# Substitutions in a nanobody against PTS sugar transporter subunit IIA

The nanobody covers a surface of helices, strands and loops on PTS sugar transporter subunit IIA from an Omnitrophica bacterium. Leucine and isoleucine side chains supply nonpolar patches there, interspersed with arginines, histidines and exposed backbone.

Target sequence: MGSKPIARSRIIFKMRLSEYIFENQIIVGLKSKKKKEVLAELLSLLIRLKKISPRSKQKIISALLARERLGSTALGQGIAIPHTRLEIIKKPLIVVGISKQGIDFDSLDGEPVFVIFLILSPKNLEGVHLKILAGISKILRDKYFLNRLKEASKPKQVKELIKAQEKSLGR

Starting nanobody: EVQLVESGGGLVQAGESLRLSCAASGSLADALIVGWYRQPPGKQREGVAAIAVTGSLKYAESVKGRFAISKANAKNTVYLQMNSLRPEDTAVYYCKVLKGLRDYWGQGTQVTVSS

Predicted structure:
């Protein structure tokens, strides 16, 4: 027991969802009230950050909506995970959006959505996708965590909530 | 990769029950959505029932009160209990799983309900 104190939780959990979620890719106070508009709002952030080209916006919206038509990604309890895989995406991009008034997103439970995880992925990066998806699945099972996300007032608070939730589940 | 195999279909008379099973080759505990779809003869595939990882449930209006979806994570299996079957429930029934942000489908099982 005399070994050096190594923060195994820090090392073990660095390859987690929170590694792909950046404060500047979090919007608290989404303004849109409908599905297509909120997707455009989230993509505009990525355009402002130069993560995607403005020329790609319509192609990405079309791909997201095509995926939604196969079955809504609004999971109930105020959560949606719109996502698509595209050749033009070279690295996973995640935008987290918090709405205070709610968004009509064709949710499984018929209720508005308040928290959105928008995920854009490359077509050929399976290992990284699996790690991201495992992280999302785990944190979405906790109703208290989801309620705290809905109540968040700042992007930093959202990032810290996700990070803390991943740590607690990885133990 | 998740492989899905449906079973439990068959020919029954109106008013009878069937229980469909969907065996998955991998864990369903972290699947984001699991559900059942059906394709009636000559029609497009339509949603029947779904469970999200959040615990939320959805049923098509035409099956509410008659059908029940459940998931047994220990068995990697999704069930559809179909009661009070009607001829309009005749369809090929498909299991669907959204896992890893990818949709997986089974090959389907035929349910035929005669008058």
């Amino acid at each position: 027991m005399g070994s050096k104190p190594i923060a195994r939780s820090r090392i073990i959990f660095k390859m987690r969802l929170s590694e792909y979620i950046f404060e500047n890719q979090i919007i608290v106070g989404l303004k849109s009230k409908k599905k297509k508009e909120v997707l455009a709002e989230l993509l505009s952030l990525l355009i402002r950050l130069k993560k995607i080209s403005p020329r790609s916006k319509q192609k990405i919206i079309s791909a997201l909506l095509a995926r939604e038509r196969l079955g809504s990604t609004a999971l109930g309890q105020g959560i949606a995970i719109p996502h698509t895989r595209l050749e033009i995406i070279k690295k996973p991009l995640i935008v987290v959006g918090i709405s205070k008034q709610g968004i009509d997103f064709d949710s499984l439970d018929g209720e508005p959505v308040f928290v959105i995880f928008l995920i854009l992925s490359p077509k050929n990066l399976e290992g990284v996708h699996l790690k991201i998806l495992a992280g999302i699945s785990k944190i979405l099972r906790d109703k208290y965590f989801l309620n705290r996300l809905k109540e968040a007032s700042k992007p930093k608070q959202v990032k810290e909530l996700i990070k803390a939730q991943e740590k607690s589940l990885g133990r | 990769e998740v492989q899905l195999v449906e079973s439990g279909g068959g020919l029954v008379q109106a008013g009878e029950s069937l229980r469909l099973s969907c065996a998955a080759s991998g864990s369903l505990a972290d699947a984001l959505i699991v559900g059942w779809y059906r394709q009636p003869p000559g029609k497009q595939r339509e949603g029947v029932a779904a469970i999200a990882v959040t615990g939320s449930l959805k049923y098509a209006e035409s099956v509410k009160g008659r059908f029940a979806i459940s998931k047994a994570n220990a068995k990697n299996t999704v069930y559809l209990q179909m009661n009070s079957l009607r001829p309009e429930d005749t369809a090929v029934y498909y299991c669907k799983v959204l896992k890893g942000l990818r949709d997986y489908w089974g090959q389907g099982t035929q349910v035929t309900v005669s008058s």

All structures and binding effects described here are computational predictions, not measurements. Numbering is sequential along each chain and follows no antibody scheme. Substitutions are always in the binder, and each candidate is built on and compared with the reference, the best design up to that point.

## 1. Val53Ala

The Val53Ala variant is predicted to be a much weaker binder than the reference, the starting nanobody. Val53, in CDR2, packs against the target's Arg141, whereas the alanine candidate cannot be placed reliably. Removing the branched side chain probably takes away needed nonpolar contact.

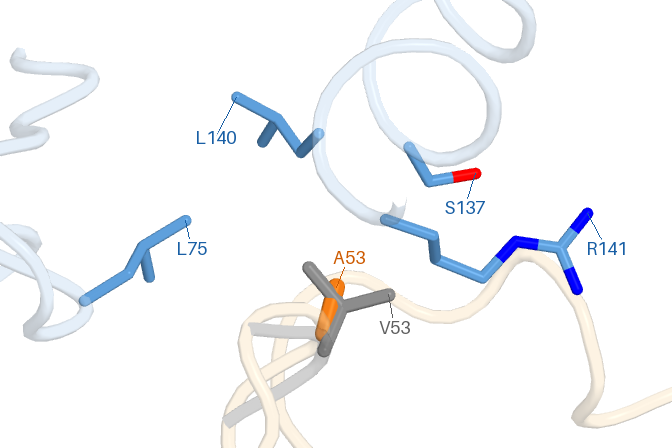
Val53Ala near target Ser137, Leu140 and Arg141, with the old side chain gray, the new one orange and target residues blue. Each close-up shows one of several predicted models, with close polar atoms joined by dashes; the text follows the consensus of the predictions, so the two can differ.

## 2. Val53Leu

For Val53Leu, the predicted outcome is a loss of affinity. Leucine still meets the target's Arg141 and also reaches Ser137. The added contact brings no benefit, suggesting that shape matters here as well as hydrophobicity. Val53 stays.

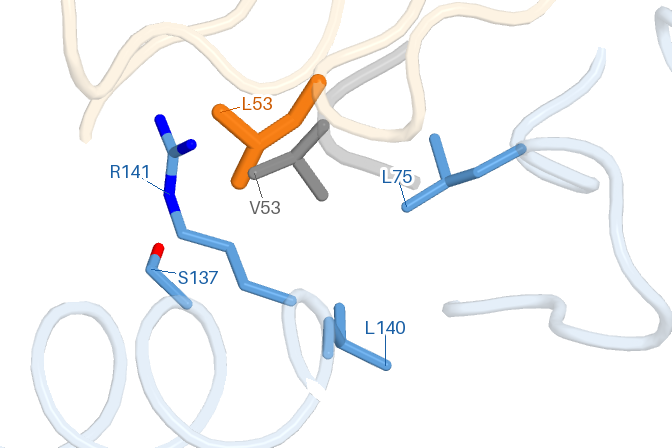
Val53Leu with target Ser137, Leu140 and Arg141.

## 3. Gly100Ser and Asp103Tyr

Should Gly100Ser and Asp103Tyr be adopted, the target is expected to be held far more weakly. In CDR3, Gly100 only grazes the target's Arg85 and Leu133, while Asp103 forms a salt bridge with Arg67. The candidate has no dependable pose. Tyrosine cannot supply that charge pairing, a plausible cause, but neither substitution is isolated.

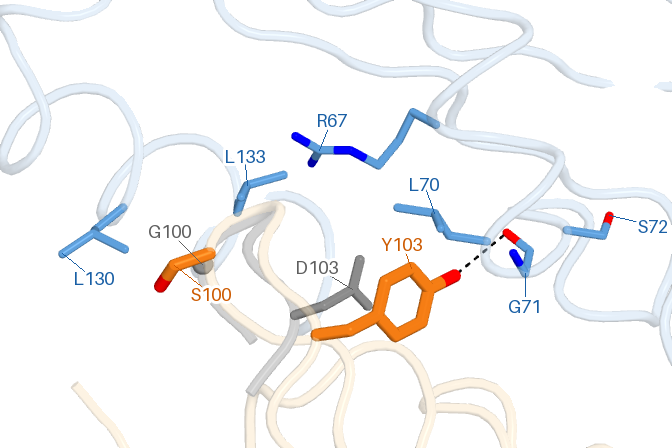
Gly100Ser and Asp103Tyr with target Arg67, Leu70, Leu130 and Leu133.

## 4. Gly100Asp

The computed binding outcome for Gly100Asp is a gain over the reference. Where glycine made marginal contact, aspartate packs against the target's Ala134, and binder Leu32 picks up target Leu75. No new salt bridge appears, so the benefit may come from added packing or a better-seated CDR3. This candidate becomes the reference.

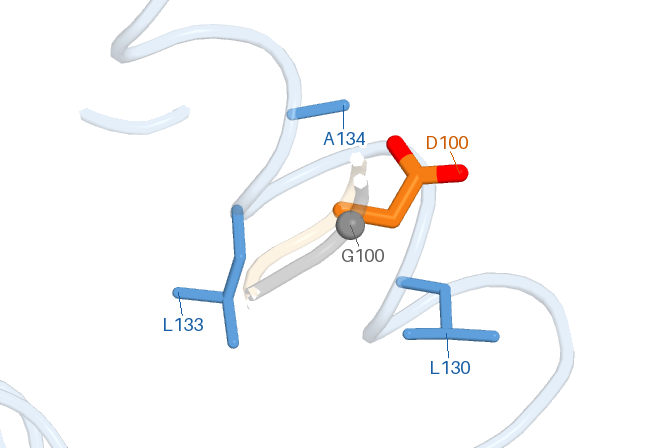
Gly100Asp with target Leu130, Leu133 and Ala134.

## 5. Lys58Trp

Engineered into the reference, Lys58Trp is predicted to loosen binding greatly. Both side chains at this CDR2 position lie against the target's Leu108, but with tryptophan, binder Leu32 loses target Leu75. The rigid indole adds no partner and may be too bulky for the site. It is not retained.

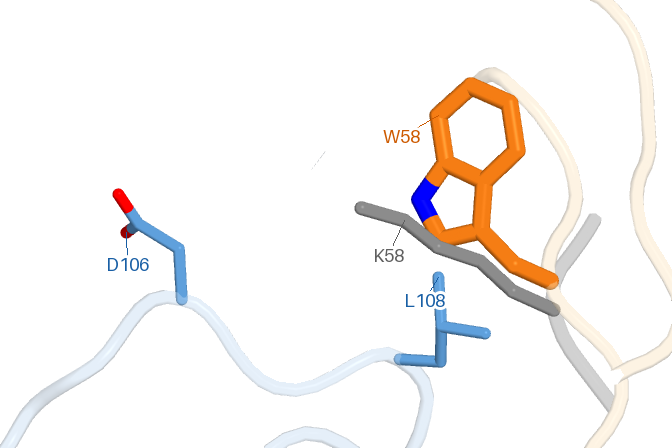
Lys58Trp with target Asp106 and Leu108.

## 6. Val53Pro and Asp103Glu

The variant carrying Val53Pro and Asp103Glu is expected to bind far more weakly than the reference. Val53 had packed on the target's Arg141 and Asp103 had paired with Arg67, and the new complex is too uncertain to read. Proline constrains the backbone, while glutamate keeps the charge but extends its reach. Either could be responsible.

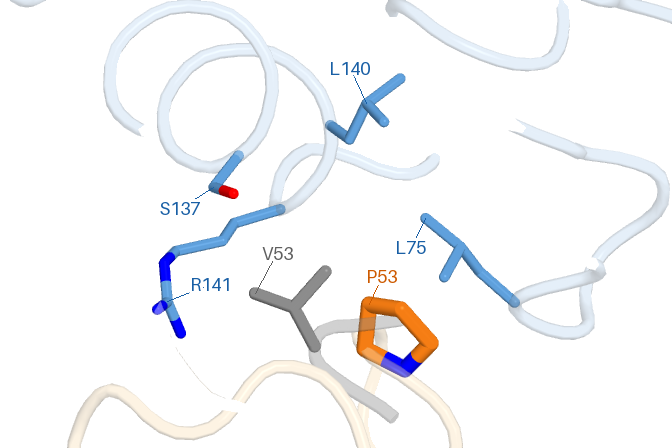
Val53Pro with target Ser137, Leu140 and Arg141.

## 7. Leu98Ala and Arg102Leu

With Leu98Ala and Arg102Leu, the nanobody is predicted to be a much weaker binder. In the reference CDR3, Leu98 rests on the target's His83, and Arg102 sits near the like-charged Arg85. No reliable pose emerges for the candidate. Any relief of repulsion may be outweighed by the loss of leucine packing, although the two effects are not separated.

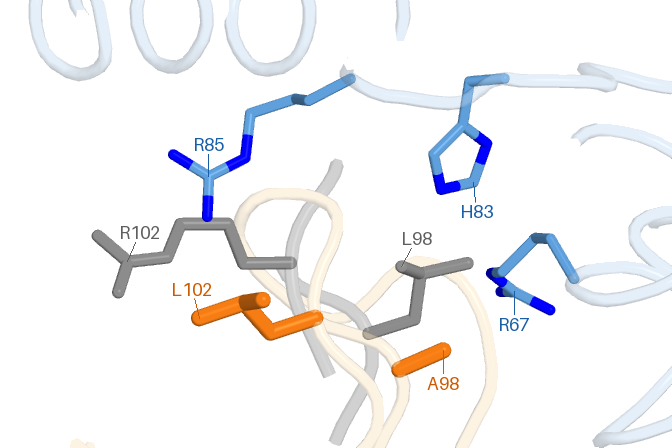
Leu98Ala and Arg102Leu with target Arg67, His83 and Arg85.

## 8. Ala52Trp

For Ala52Trp, the prediction is a large loss of affinity. Ala52, in CDR2, packs against the target's Leu75, and the tryptophan candidate finds no convincing placement. A site that a methyl group already reaches probably has no room for an indole.

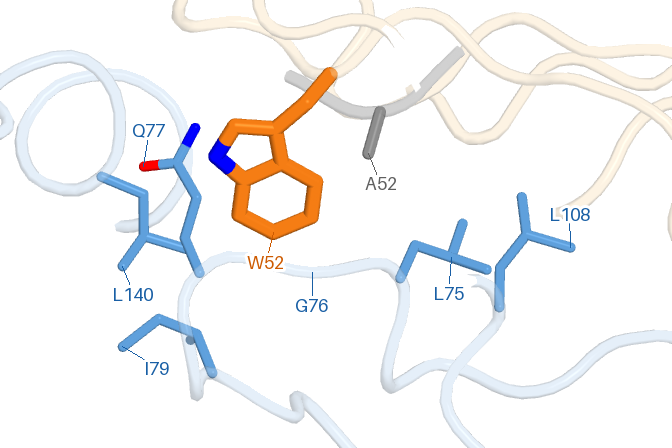
Ala52Trp with target Leu75, Gly76, Gln77 and Leu108.

## 9. Ala50Trp

If Ala50Trp is adopted, the modelled hold on the target weakens. Ala50, in CDR2, only brushes the target's Leu108. Tryptophan makes no consistent target contact, and binder Leu32 loses target Leu75, so the added bulk seems to disturb the interface without extending it. Ala50 remains.

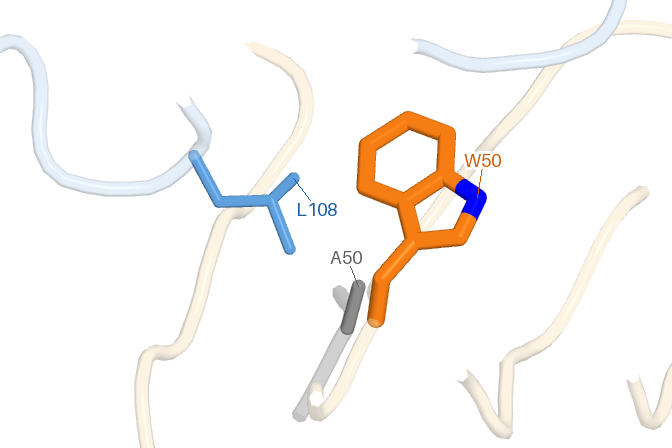
Ala50Trp with target Leu108.

## 10. Leu98Tyr

Against the reference, the computed binding outcome for Leu98Tyr is a large loss. In place of leucine's packing on the target's His83, tyrosine hydrogen-bonds to His83 and Arg67 and packs on the latter. Binder Leu101 gains target His129, but Leu32 loses target Leu75. Binder Lys96 moves away from Arg67 and gives up its hydrogen bond to the target's Leu70 backbone. The new polar contacts apparently do not repay this rearrangement.

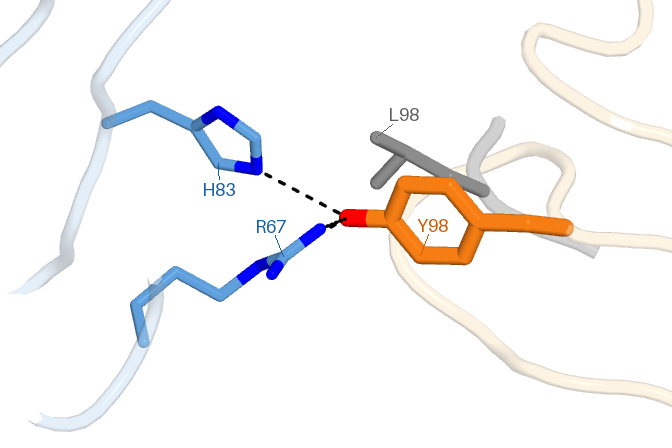
Leu98Tyr with target Arg67 and His83.

## 11. Leu32Val and Leu98Ile

Introduced together, Leu32Val and Leu98Ile are predicted to loosen binding sharply. In CDR1, the shorter Val32 keeps the target's Leu75 and Ile81 but no longer reaches Ser137. Ile98 merely skims target His83 and Arg67. Contacts appear elsewhere, with binder Tyr37 on target Leu70, binder Ser56 hydrogen-bonded to the Leu75 backbone, and binder Lys58 salt-bridged to target Asp106. These do not rescue the candidate, suggesting that one or both leucines fit better than their β-branched replacements.

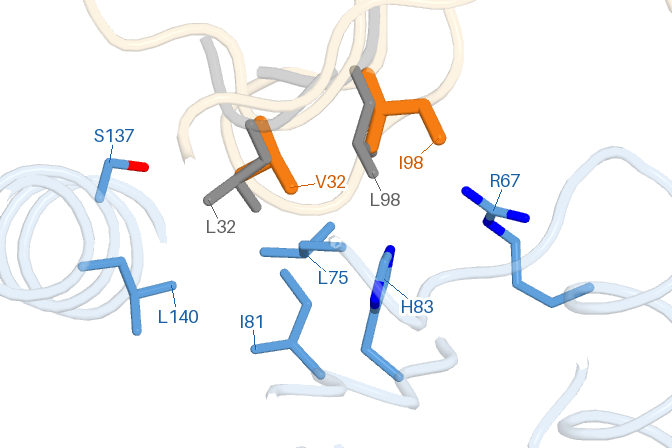
Leu32Val and Leu98Ile with target Leu75, Ile81, His83 and Ser137.

## 12. Ser56Arg and Asp100Asn

The Ser56Arg and Asp100Asn variant is expected to show much weaker binding than the reference. Ser56, in CDR2, lies lightly against the target's loops at Leu75 to Gln77, Leu108 and Asp109, while Asp100 packs on Ala134. The candidate's pose is unresolved. Crowding by arginine and removal of the aspartate's charge are both possible causes.

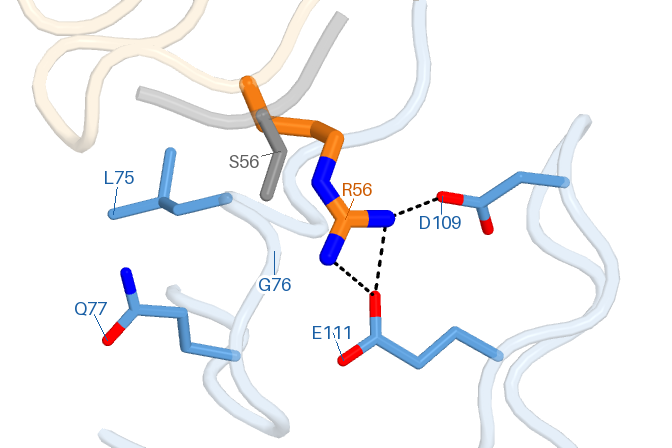
Ser56Arg with target Leu75, Gly76, Gln77 and Asp109.

## 13. Lys58Leu

The Lys58Leu variant is predicted to be a stronger binder than the reference. Lysine packed only on the target's Leu108, whereas leucine also reaches Leu75 and Asp109. A compact nonpolar side chain appears to suit the space between these loops better than lysine or tryptophan.

Elsewhere, binder Tyr37, Val53 and Asp103 gain packing on target Gly71, Leu140 and Arg67, respectively. Binder Leu32 loses target Leu75, and the hydrogen bonds from binder Asp30 to target Ser137 and binder Lys96 to target Leu70 disappear. The candidate becomes the reference, carrying Leu58 and Asp100.

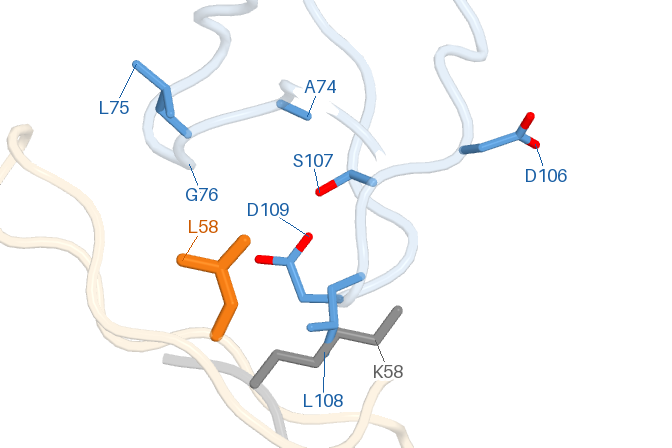
Lys58Leu with target Leu75, Gly76, Leu108 and Asp109.

## 14. Val53Gln

For Val53Gln, the predicted outcome is a steep loss of affinity. Valine now packs on the target's Ser137, Leu140 and Arg141, and glutamine exchanges this for a hydrogen bond to Ser137. Binder Ala29 loses its backbone hydrogen bond to Arg141, Leu32 shifts from target Ser137 to Leu75, and Lys96 moves away from target Arg67. Together with the alanine and leucine results, this points to a close nonpolar fit for Val53, which is kept.

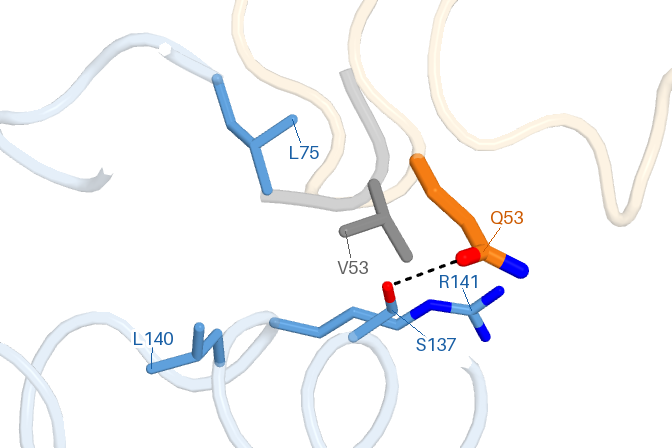
Val53Gln with target Ser137, Leu140 and Arg141.

## 15. Tyr59Glu and Lys96Tyr

Should Tyr59Glu and Lys96Tyr be adopted, the target is predicted to be held about equally tightly. Position 59, in CDR2, remains peripheral to the target's Leu108 and Asp109. In CDR3, Tyr96 replaces a like-charge approach to target Arg67 with a hydrogen bond, and binder Arg102 gains packing on target Arg85. The contacts do not explain why this yields no gain. The reference is unchanged.

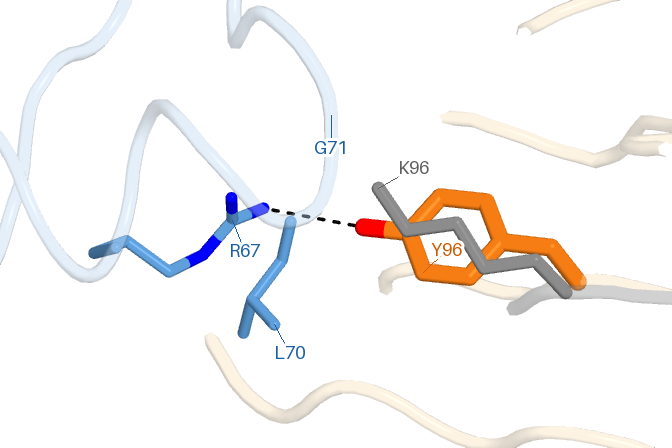
Lys96Tyr with target Arg67, Leu70 and Gly71.

## 16. Leu101Pro

The computed binding outcome for Leu101Pro is essentially a draw with the reference. Leu101, in CDR3, packs on the target's His83, Ile119 and Leu133, whereas proline touches Glu126 instead. Binder Val53 gains a backbone hydrogen bond to target Arg141, while Thr54 and Ser56 gain packing on target Leu140 and Gln77. The binder's Ala29, Leu32 and Tyr37 lose target Arg141, Ser137 and Gly71, respectively. The CDR2 gains may offset the losses, and proline is not carried forward.

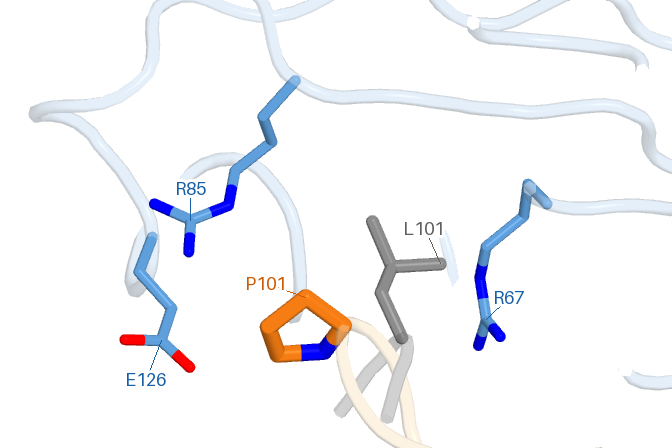
Leu101Pro with target Arg67, Arg85 and Glu126, the old binder laid onto the new pose.

## 17. Ala52Ser and Leu101Phe

Engineered into the reference, Ala52Ser and Leu101Phe are predicted to tighten binding. Ser52 preserves alanine's packing on the target's Leu75 and adds a hydrogen bond to its backbone, with little extra volume. Phe101 keeps target His83, Ile119 and Leu133 and extends to His129, plausibly filling this patch more completely.

Binder Leu32 and Asp100 both gain target Leu133, with Leu32 leaving Ser137. Binder Asp103 moves its packing from target Arg67 to Leu70 but keeps the salt bridge. Neither substitution can be credited alone, and both enter the reference.

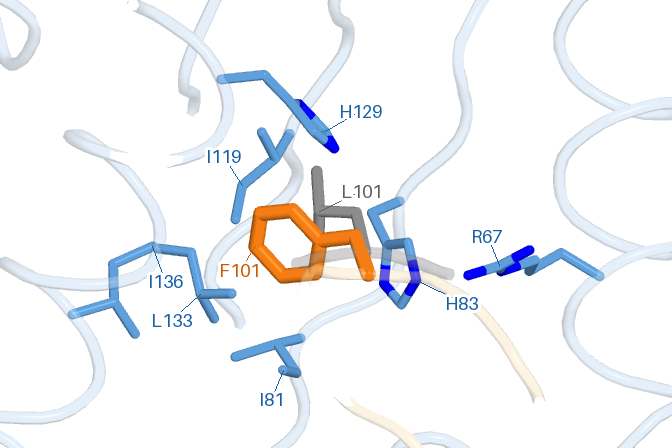
Leu101Phe with target His83, Ile119, His129 and Leu133.

## 18. Phe101Leu and Asp103Gln

The Phe101Leu and Asp103Gln variant is expected to bind more weakly than the reference. Leu101 retains the target's His83, His129 and Leu133 and adds a backbone hydrogen bond to His83, but loses Ile119. Neutral Gln103 packs on target Arg67 and Leu70 without the salt bridge. Binder Ser56 gains a hydrogen bond to target Gln77, while Leu32 and Asp100 lose target Leu133. Reduced packing, the missing charge or both may account for the decline, and neither substitution is kept.

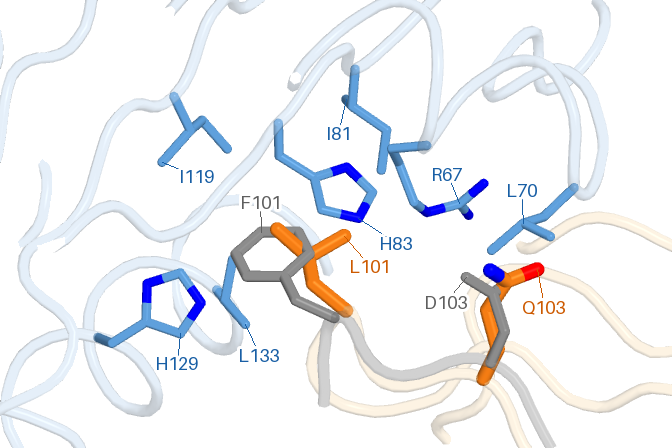
Phe101Leu and Asp103Gln with target Arg67, His83, Ile119 and Leu133.

## The final design and what the target favors

The best design overall is candidate 17, which carries Ala52Ser, Lys58Leu, Gly100Asp and Leu101Phe. It is predicted to bind far better than the starting nanobody, and its interface is modelled with confidence.

Final sequence: EVQLVESGGGLVQAGESLRLSCAASGSLADALIVGWYRQPPGKQREGVAAISVTGSLLYAESVKGRFAISKANAKNTVYLQMNSLRPEDTAVYYCKVLKDFRDYWGQGTQVTVSS

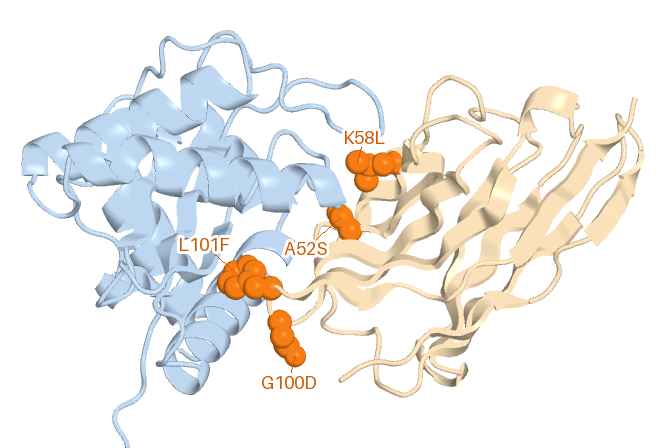
The final complex, with the target pale blue, the binder pale orange and side chains that differ from the start as orange spheres.

In CDR2, the predictions favor close-fitting side chains around the target's Leu75. Binder position 52 suits a small residue, with serine able to bond to the target backbone, as neighboring Thr54 also does. Position 53 prefers valine against target Ser137, Leu140 and Arg141, and position 58 prefers leucine between target Leu75 and Leu108. CDR1 supports this region, with Ala29 bonded to target Arg141, Leu32 on Ile81 and Leu133, and Ile33 on Leu75.

In CDR3, the predictions favor Leu98 against target His83 and Asp100 beside target Leu130 and Leu133. Phe101 covers the target's His83, Ile119, His129 and Leu133, although its benefit is seen only together with Ser52, and proline is tolerated in place of the earlier leucine. Asp103 is worth keeping for its salt bridge to target Arg67. Every candidate that replaces it fares worse, though each also carries another substitution.

The predictions disfavor tryptophan at binder positions 50, 52 and 58, changes to the size or branching of Val53 and Leu98, and trading their nonpolar packing for side-chain hydrogen bonds.